Designing a minibinder against L-threonylcarbamoyladenylate synthase

Our target is L-threonylcarbamoyladenylate synthase from an unclassified Candidatus Gracilibacteria, possibly a single domain of the protein.

Here is the target sequence: MLKIIPTDTCYGLAGNLEKTDFERIYALKGRENTKRLAIIVRDFFMLGQVVKISPEQIQILKNYSFPFSVILPRNPEYNFPEFLKIDNYKYISVRIGEKCLKKEILENLNFPLFLTSANISGQSETMSFSEARNIFPEINGFDGGICDAKPSNIFSFGENNELIFVRKNYK

And here is the starting binder: MSEEFFALLFRIARAFGFSKDALRDFITDEPEDNKDEDEDDDDMVDRVLEFMQFLMSKKRRRRR

Here is the predicted structure of the unmutated complex.
Amino acid sequence: MLKIIPTDTCYGLAGNLEKTDFERIYALKGRENTKRLAIIVRDFFMLGQVVKISPEQIQILKNYSFPFSVILPRNPEYNFPEFLKIDNYKYISVRIGEKCLKKEILENLNFPLFLTSANISGQSETMSFSEARNIFPEINGFDGGICDAKPSNIFSFGENNELIFVRKNYK
Amino acid sequence: MSEEFFALLFRIARAFGFSKDALRDFITDEPEDNKDEDEDDDDMVDRVLEFMQFLMSKKRRRRR
């Protein structure tokens, strides 16, 4: 079941790692089904289960103070649903719930989840629960007030654990 | 594909120890892009993810 959730940037649309929620996200957003979705994990412990990541990399992310998504290789030992083909989801963009969600939201969700912005594809992000609900009236969720920060930074790690920014809105 | 996006992919290739030829190979193997492909952040991130998967498939290089 999909949910609208407040984040540290904009309102998000979250779905269970199940084929029905995956397909519904694409249908509601008008998004091409060949384009990958990001995943949100609860905390750094779950991050280590879902992706391949080193202790040094975890420490870098823990110390990072701006909103971010990180691109990391999936852990093939993690029990991903079969419809997430390894050839298509070898790398995933990941957000970390304990860094980007309020505690009450974090405690009321089951992770991991698909996550994307709560807007029609190609349109502006939504900053309030009522705005997101106006676009997706059939989708329930959580009102966490105004979420009006700039979109997150997006980066991967280089071979020497330097950050390679795909998007850099925060310095 | 914009110049800024090409520069990003080139930085990624270089960071993983690949030359500019990896980027050229990627562009040659991709279907021709439709208009407005890079206007959405989700589209840009998806293209980056695809490029990184492409680079991983080329870990064993054939050099001449």
């Amino acid at each position: 079941m999909l949910k609208i959730i407040p984040t540290d940037t904009c309102y998000g649309l979250a779905g269970n790692l199940e084929k029905t929620d995956f397909e519904r996200i694409y249908a509601l957003k008008g998004r091409e089904n060949t384009k990958r979705l990001a995943i949100i994990v609860r905390d750094f412990f779950m991050l280590g289960q879902v992706v391949k990541i080193s202790p040094e990399q975890i420490q870098i992310l823990k110390n990072y103070s701006f909103p971010f998504s990180v691109i990391l290789p999936r852990n093939p030992e993690y029990n991903f649903p079969e419809f997430l083909k390894i050839d298509n989801y070898k790398y995933i963009s990941v957000r970390i719930g304990e860094k980007c969600l309020k505690k009450e939201i974090l405690e009321n969700l089951n992770f991991p989840l698909f996550l994307t912005s709560a807007n029609i594809s190609g349109q502006s992000e939504t900053m309030s629960f009522s705005e997101a609900r106006n676009i997706f009236p059939e989708i329930n969720g959580f009102d966490g007030g105004i979420c009006d920060a700039k979109p997150s930074n997006i980066f991967s790690f280089g071979e020497n654990n330097e950050l390679i920014f795909v998007r850099k809105n925060y310095k | 594909m914009s110049e800024e996006f090409f520069a990003l992919l080139f930085r990624i290739a270089r960071a993983f120890g690949f030359s500019k030829d990896a980027l050229r190979d990627f562009i040659t193997d991709e279907p021709e892009d439709n208009k407005d492909e890079d206007e959405d952040d989700d589209d840009m991130v998806d293209r980056v993810l695809e490029f990184m998967q492409f680079l991983m498939s080329k870990k064993r290089r054939r050099r001449r």

Every structure and binding outcome I describe is a computer prediction rather than a laboratory measurement.

Design 1. We begin with L8E/F16Y/D42N. In the binder's first helix, L8 rests against target V166 and F16 grazes target F157, while D42, in the third helix, forms a salt bridge with target R31. The predicted change in binding is a decrease, and the starting binder remains the current lead. The complex can no longer be placed with confidence. Putting a charge against a valine could be costly, as could removing an ion pair, but we cannot separate the three mutations.

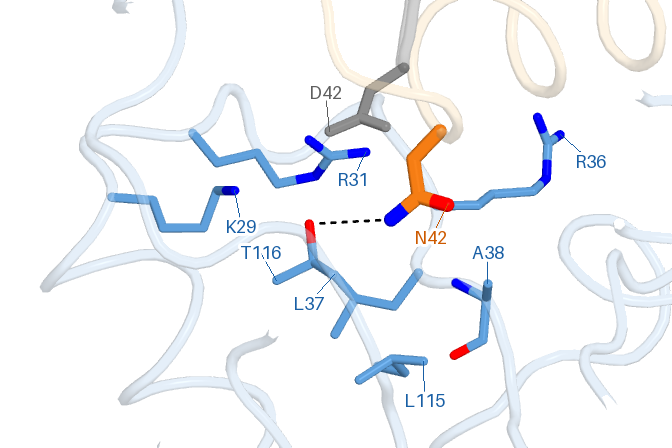
D42N near target R31 and R36, with the old side chain in gray, the new one in orange and target residues in blue. The close-ups each come from a single predicted structure, whose polar contacts are dashed; the text goes by what most predictions agree on, which may be fewer bonds.

Design 2. D46E lengthens an acid in the third helix that lies against target K35, pairs with target R36 and hydrogen-bonds to that arginine's backbone. Predicted binding holds steady versus the current lead, which we keep. The glutamate preserves those interactions and adds packing on R36, while binder L49 loses touch with target I92. This loop seems to accommodate either length of acid.

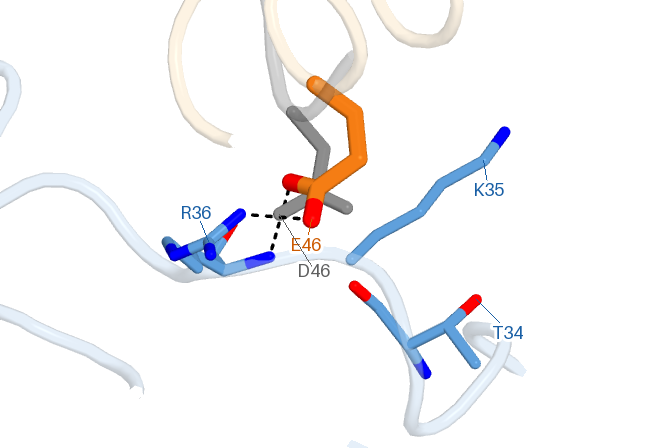
D46E with target T34, K35 and R36.

Design 3. A15R changes a first-helix alanine that sits against I164, on a target strand. When introduced into this binder, it is predicted to impair binding, so we drop it. No reliable arrangement of the two proteins emerges. My inference is that a long, charged side chain fits poorly where a methyl group sat.

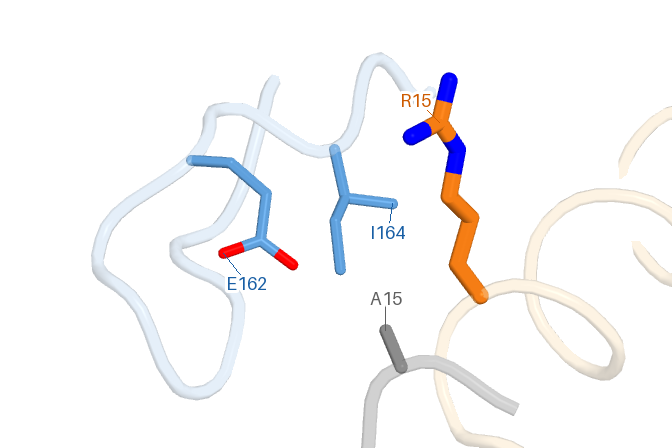
A15R with target E162 and I164.

Design 4. D42T/E50F/M52V alters the third helix, where D42 pairs with target R31, E50 brushes target R36 and M52 lies on target I71 and Y91. The way I see it, this is a large predicted loss for binding, and the lead stands. Again there is no trustworthy complex to inspect. Both designs that remove the D42 charge have fared badly, but each carries other mutations. Here, the shorter valine might also leave a hydrophobic patch uncovered.

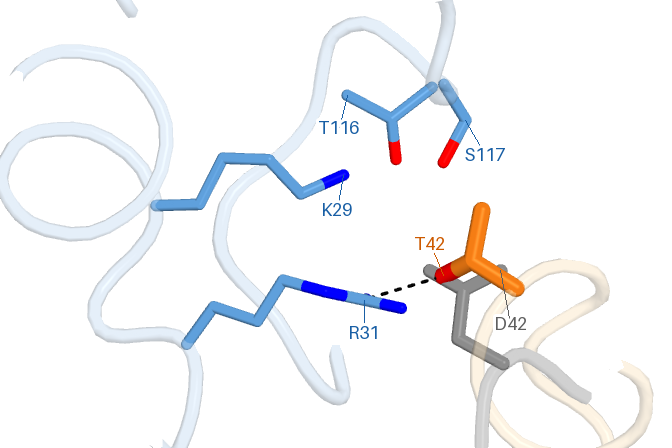
D42T with target K29, R31, T116 and S117.

Design 5. M56D replaces a methionine farther along the third helix, which leans on target Y91. The computed change in binding is an increase, and this becomes the current lead. The aspartate keeps the contact with Y91 and adds a salt bridge to target K90. Elsewhere, binder R11 settles against target I164. The likely lesson is that an acid can make use of the neighboring lysine in a way that methionine cannot.

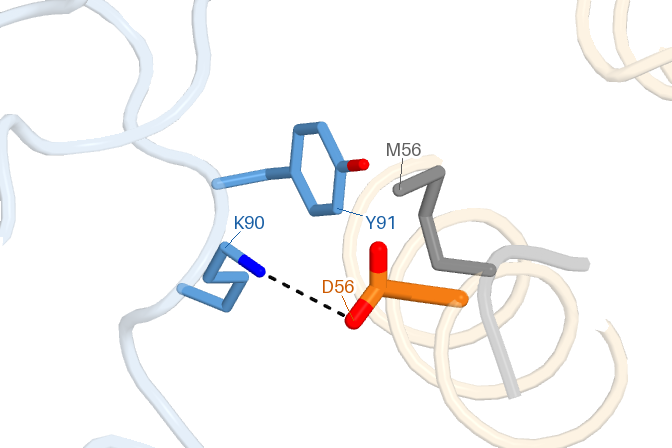
M56D with target K90 and Y91.

Design 6. D56P changes that same aspartate, with its bridge to target K90 and its packing on Y91. Modelled binding deteriorates sharply versus the current lead, so the aspartate stays. The binder has no dependable position on the target. Proline removes the charge and lacks the backbone amide hydrogen that a helix relies on, so it may damage both the contact and the structure supporting it.

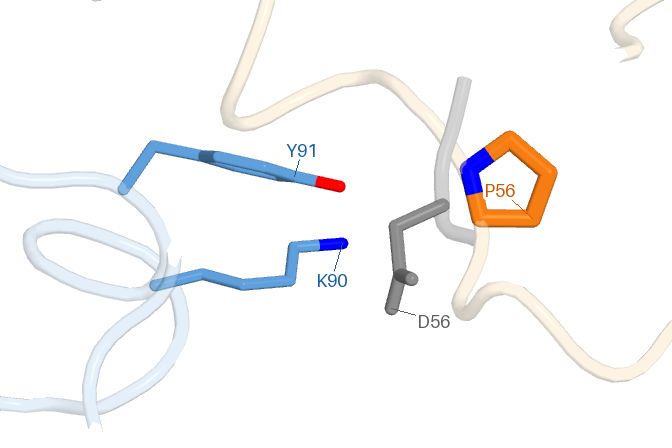
D56P with target K90 and Y91.

Design 7. R14Q neutralizes a first-helix arginine that only skims target E159. In this binder, it is predicted to have essentially no effect on binding, and we leave it behind. The glutamine is just as marginal a contact, which suggests that the charge contributes little. Farther away, binder D56 gains a hydrogen bond to target Y91, and binder R60 approaches the like-charged target K90.

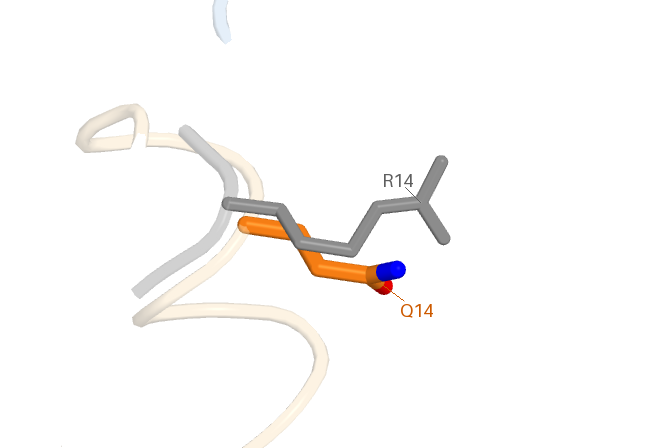
R14Q, with no target residue near enough to be drawn.

Design 8. D43E extends a third-helix aspartate that forms a salt bridge with target K35. I read the prediction as a non-event for binding, and the lead is unchanged. The glutamate packs against K35 without the bridge, while binder D46 picks up packing on target R36. Perhaps this particular ion pair is worth little, or the new packing makes up for it.

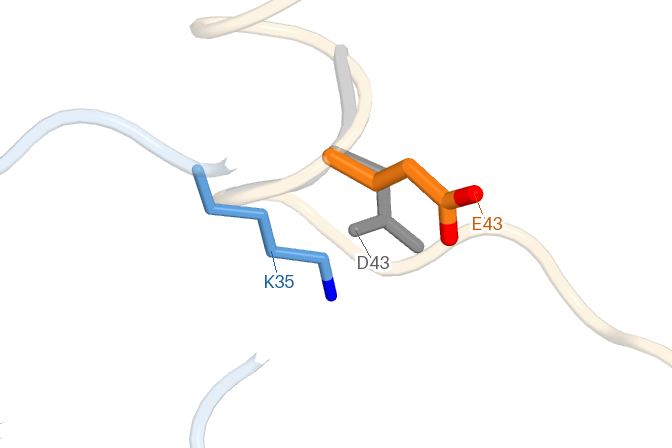
D43E with target K35.

Design 9. A15S adds a hydroxyl to the alanine in the first helix, which in the current lead sits against target G158. The predicted change in binding is an increase, and we carry the serine forward. It touches the same glycine, and the only new feature is binder R60 lying near target K90, a pairing of like charges. The contacts therefore do not explain the gain. Set beside the arginine result, though, it suggests that this position suits a small residue.

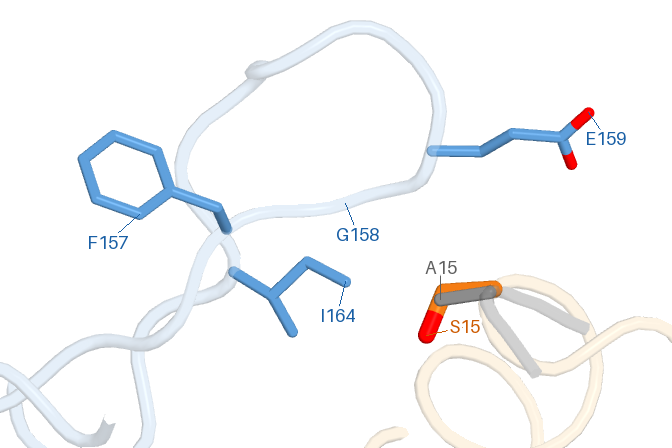
A15S with target F157, G158, E159 and I164.

Design 10. D46N/E50D/Q53I reworks one face of the third helix. D46 packs on target K35 and engages R36 through a salt bridge and a backbone hydrogen bond, while E50 hardly reaches R36. Q53 lies against target N88 and K90 and hydrogen-bonds to the backbone of D87, Y89 and K90. Predicted binding improves over the current lead, and all three mutations are adopted. N46 now hydrogen-bonds to the backbone of target T34 and to both the backbone and side chain of R36, and D50 takes over the salt bridge. I53 keeps only the packing on N88, and binder L49 loses target I92. Sharing R36 between an amide and an acid may hold that loop better, but no single mutation can be credited.

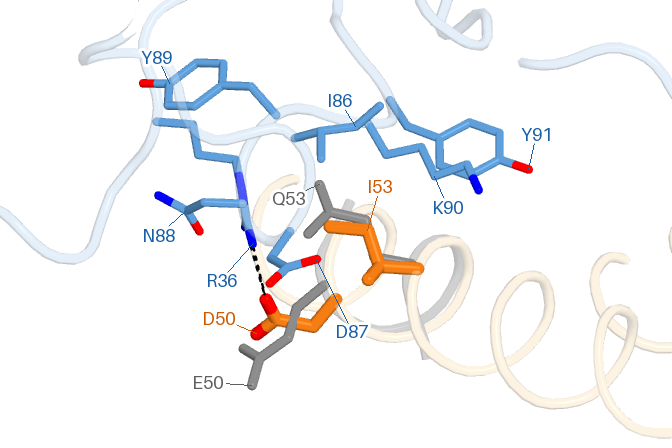
Q53I and E50D with target R36 and the stretch from I86 to Y91.

Design 11. V48T/M52L/I53R changes three hydrophobic residues in the third helix: V48 touches target V166, M52 covers I71 and Y91, and I53 meets N88. Introduced together, they are predicted to impair binding severely, and we discard them. T48 shifts to I71, and L52 retains only Y91. R53 contacts target D87 and hydrogen-bonds to N88, but brings its positive charge close to target R36. The first helix makes new contacts, including a salt bridge from binder R11 to target E162, yet binder L8 leaves V166, L49 leaves I71, and N46 loses a backbone hydrogen bond to R36. Repulsion and disturbed hydrophobic packing are both plausible causes.

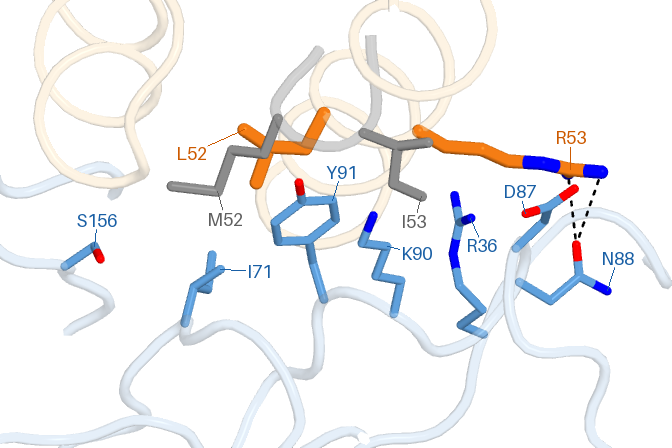
I53R and M52L with target R36, I71, D87, N88 and Y91.

Design 12. L49I moves the branch point of a third-helix side chain nestled among target R36, I71 and Y91. To my eye, the prediction is a draw for binding, so the lead keeps its leucine. Isoleucine touches the same residues, binder I53 gains target K90 and Y91, and binder R60 moves away from K90. The site appears to accept either aliphatic shape.

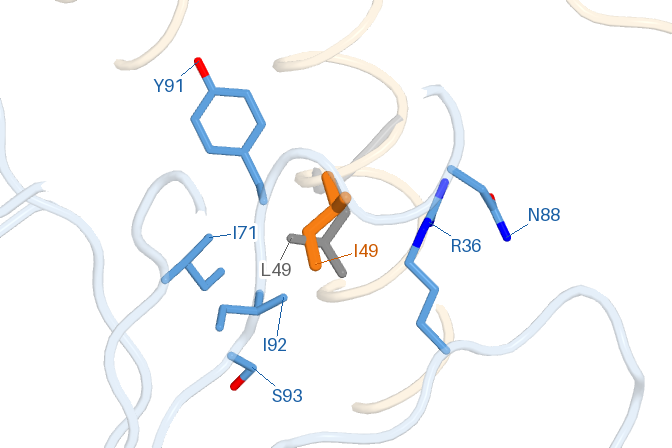
L49I with target R36, I71, Y91 and I92.

Design 13. F16W/L49Y/M52I involves both contacting helices. In the current lead, F16 rests on target Y91, L49 on R36, I71 and Y91, and M52 on I71 and Y91. The computed change in binding is a large decrease, and none of these is kept. W16 stays on Y91, but I52 loses I71. Y49 gives up Y91, reaches target I92 and S93, and hydrogen-bonds to the S93 backbone. Binder I12 replaces R11 against target I164, and binder V45 gains V166. The larger rings may distort the fit, and a new hydrogen bond is evidently no guarantee of a better design.

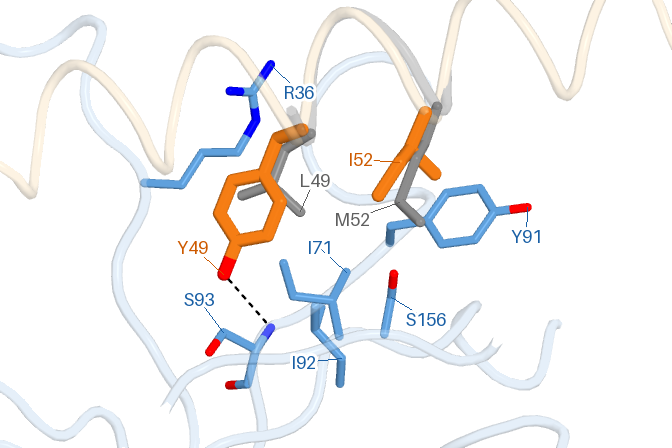
L49Y and M52I with target R36, I71, Y91, I92 and S93.

Design 14. In R11F/I12S/D56W, the first two positions face target I164, with R11 packed against it and I12 just touching. D56 lies against target K90 and Y91, with a salt bridge to the first and a hydrogen bond to the second. Predicted binding deteriorates greatly versus the current lead, which stays in place. No convincing complex forms in the model. Losing the acid would fit what we have seen at position 56, although the first-helix mutations could contribute just as much.

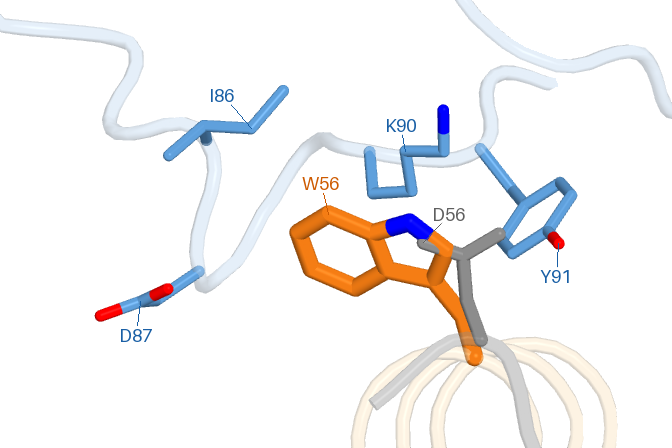
D56W with target I86, D87, K90 and Y91.

Design 15. M52Y puts an aromatic ring in place of the third-helix methionine that covers target I71 and Y91. When introduced into this binder, it is predicted to weaken binding, and we set it aside. The tyrosine keeps both contacts and also packs on and hydrogen-bonds to target S156, while binder L49 regains target I92. These contacts do not account for the loss. Possibly the rigid ring sits awkwardly among its present neighbors.

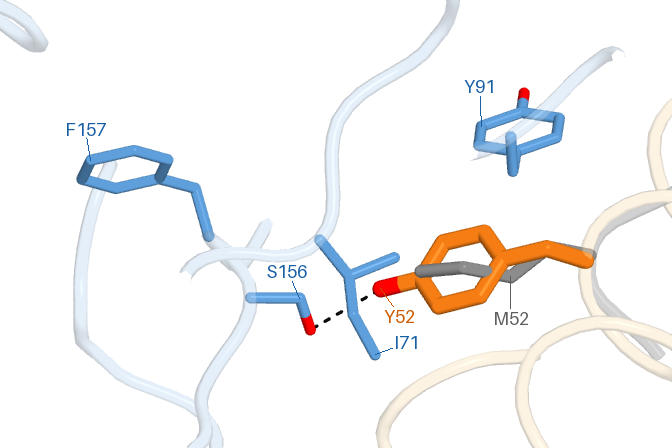
M52Y with target I71, Y91, S156 and F157.

Design 16. E37D shortens an acid in a binder loop that has no lasting contact with the target. As I see it, the model makes this a non-event for binding, and the lead is retained. The aspartate finds no steady partner either, so a conservative change here probably leaves the interface alone.

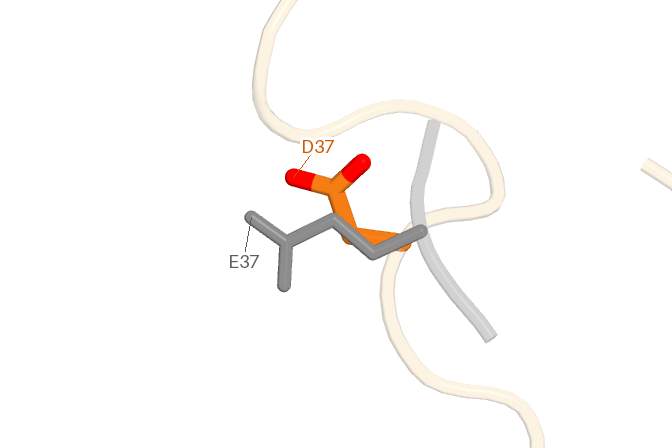
E37D, with no target residue within drawing range.

Design 17. F16Y/L49I/M52Y changes three binder residues that all touch target Y91. L49 also contacts R36 and I71, and M52 shares I71. The predicted change in binding is an increase, making this the current lead. Y16 moves to target G158 and E159 and hydrogen-bonds to the F157 backbone. I49 keeps the leucine's partners and adds I92, while Y52 leaves I71, stays on Y91 and hydrogen-bonds to S156. Binder S15 trades its G158 contact for hydrogen bonds to target E162 and the E159 backbone, and binder I12 packs on I164. Remember that L49I alone was neutral in the predictions, M52Y alone was unfavorable, and F16Y appeared in a losing combination. Perhaps moving residue 16 off Y91 makes room for Y52, but the gain belongs to the set.

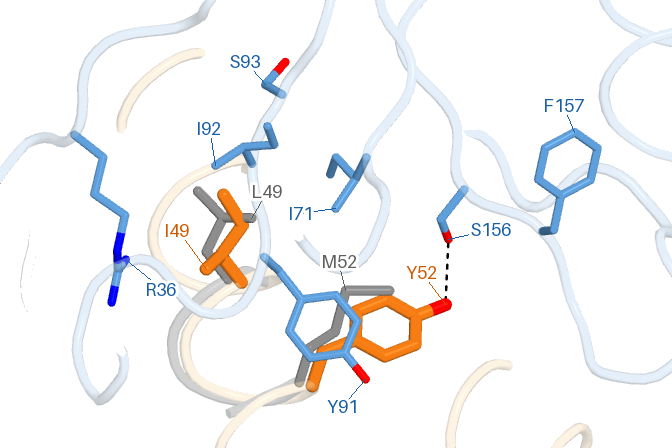
L49I and M52Y with target R36, I71, Y91, I92 and S156.

Design 18. D41A removes a third-helix acid that packs against target R167 and forms a salt bridge with it. Modelled binding holds steady versus the current lead, so we keep the aspartate. Alanine still touches R167, though the bridge is gone and binder V48 loses target V166. The ion pair seems dispensable, perhaps because water competes for both charges.

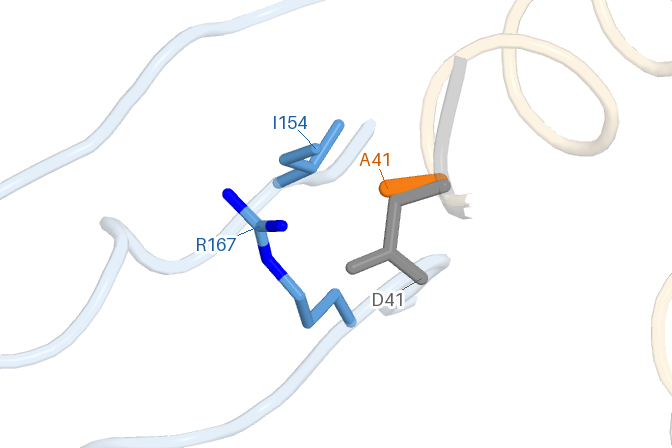
D41A with target I154 and R167.

Design 19. M44K puts a charge on a third-helix position where methionine lies against target V166. In this binder, it is predicted to make no real difference to binding, and it is not adopted. The lysine makes only glancing contact with V166. Its flexible chain may let the charge escape toward solvent, and the methionine's packing seems to have been a minor contribution.

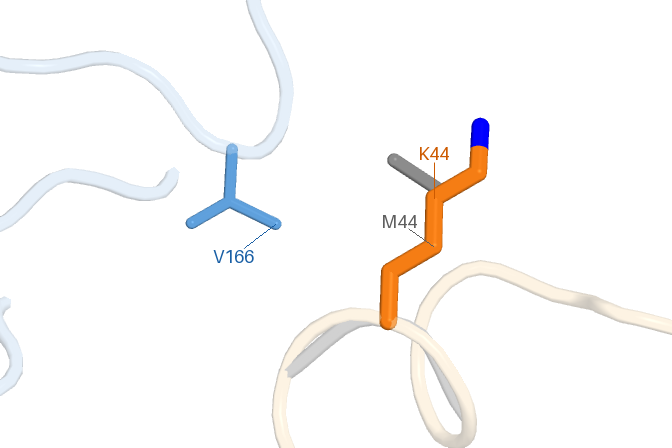
M44K with target V166.

The best binder overall is design 17, carrying A15S/F16Y/D46N/L49I/E50D/M52Y/Q53I/M56D. Its predicted binding is far better than that of the starting binder, and its interface is modelled with confidence.

Here is its sequence: MSEEFFALLFRIARSYGFSKDALRDFITDEPEDNKDEDEDDDDMVNRVIDFYIFLDSKKRRRRR

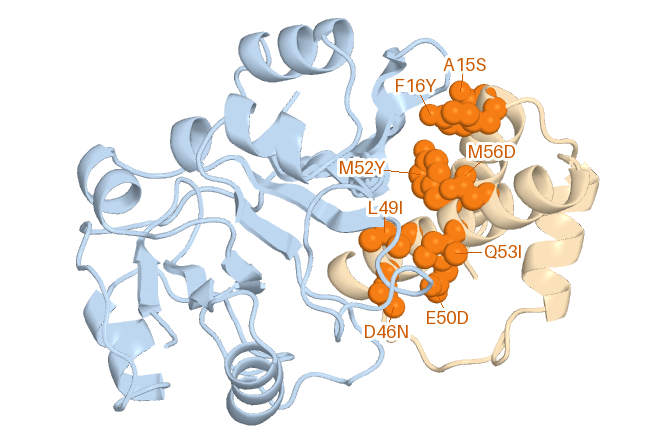
The whole final complex, with the target in pale blue, the binder in pale orange and the side chains that differ from the start as orange spheres.

So what does this target want? The predictions favor hydrophobic cover for its strands. Binder L8, I12 and the long chain of R11 lie over target I164 and V166, while binder V45, V48 and I49 cover the patch formed by target I71, Y91, I92, I154 and V166. Position 49 accepts leucine or isoleucine, and I53 extends the packing toward target N88 and K90.

Around that patch, the predictions favor well-placed polar groups. The clearest single mutations are an aspartate at binder position 56, beside target K90, and a small serine at position 15. Binder N46 and D50 share target R36, and tyrosines at 16 and 52 reach the target's F157 backbone and S156, though each pair is supported only as part of a larger set. The acid at 42, facing target R31, is prudent to keep but was never tested alone. Positions 14, 37, 41, 43 and 44 tolerate the substitutions tried.

The predictions argue against arginine at 15, proline at 56, and tyrosine at 52 without the accompanying changes. Less certainly, because they come from combined mutations, they warn against an acid at 8, a positive charge at 53 near target R36, large rings at 49 or 56, and branched aliphatic residues at 52.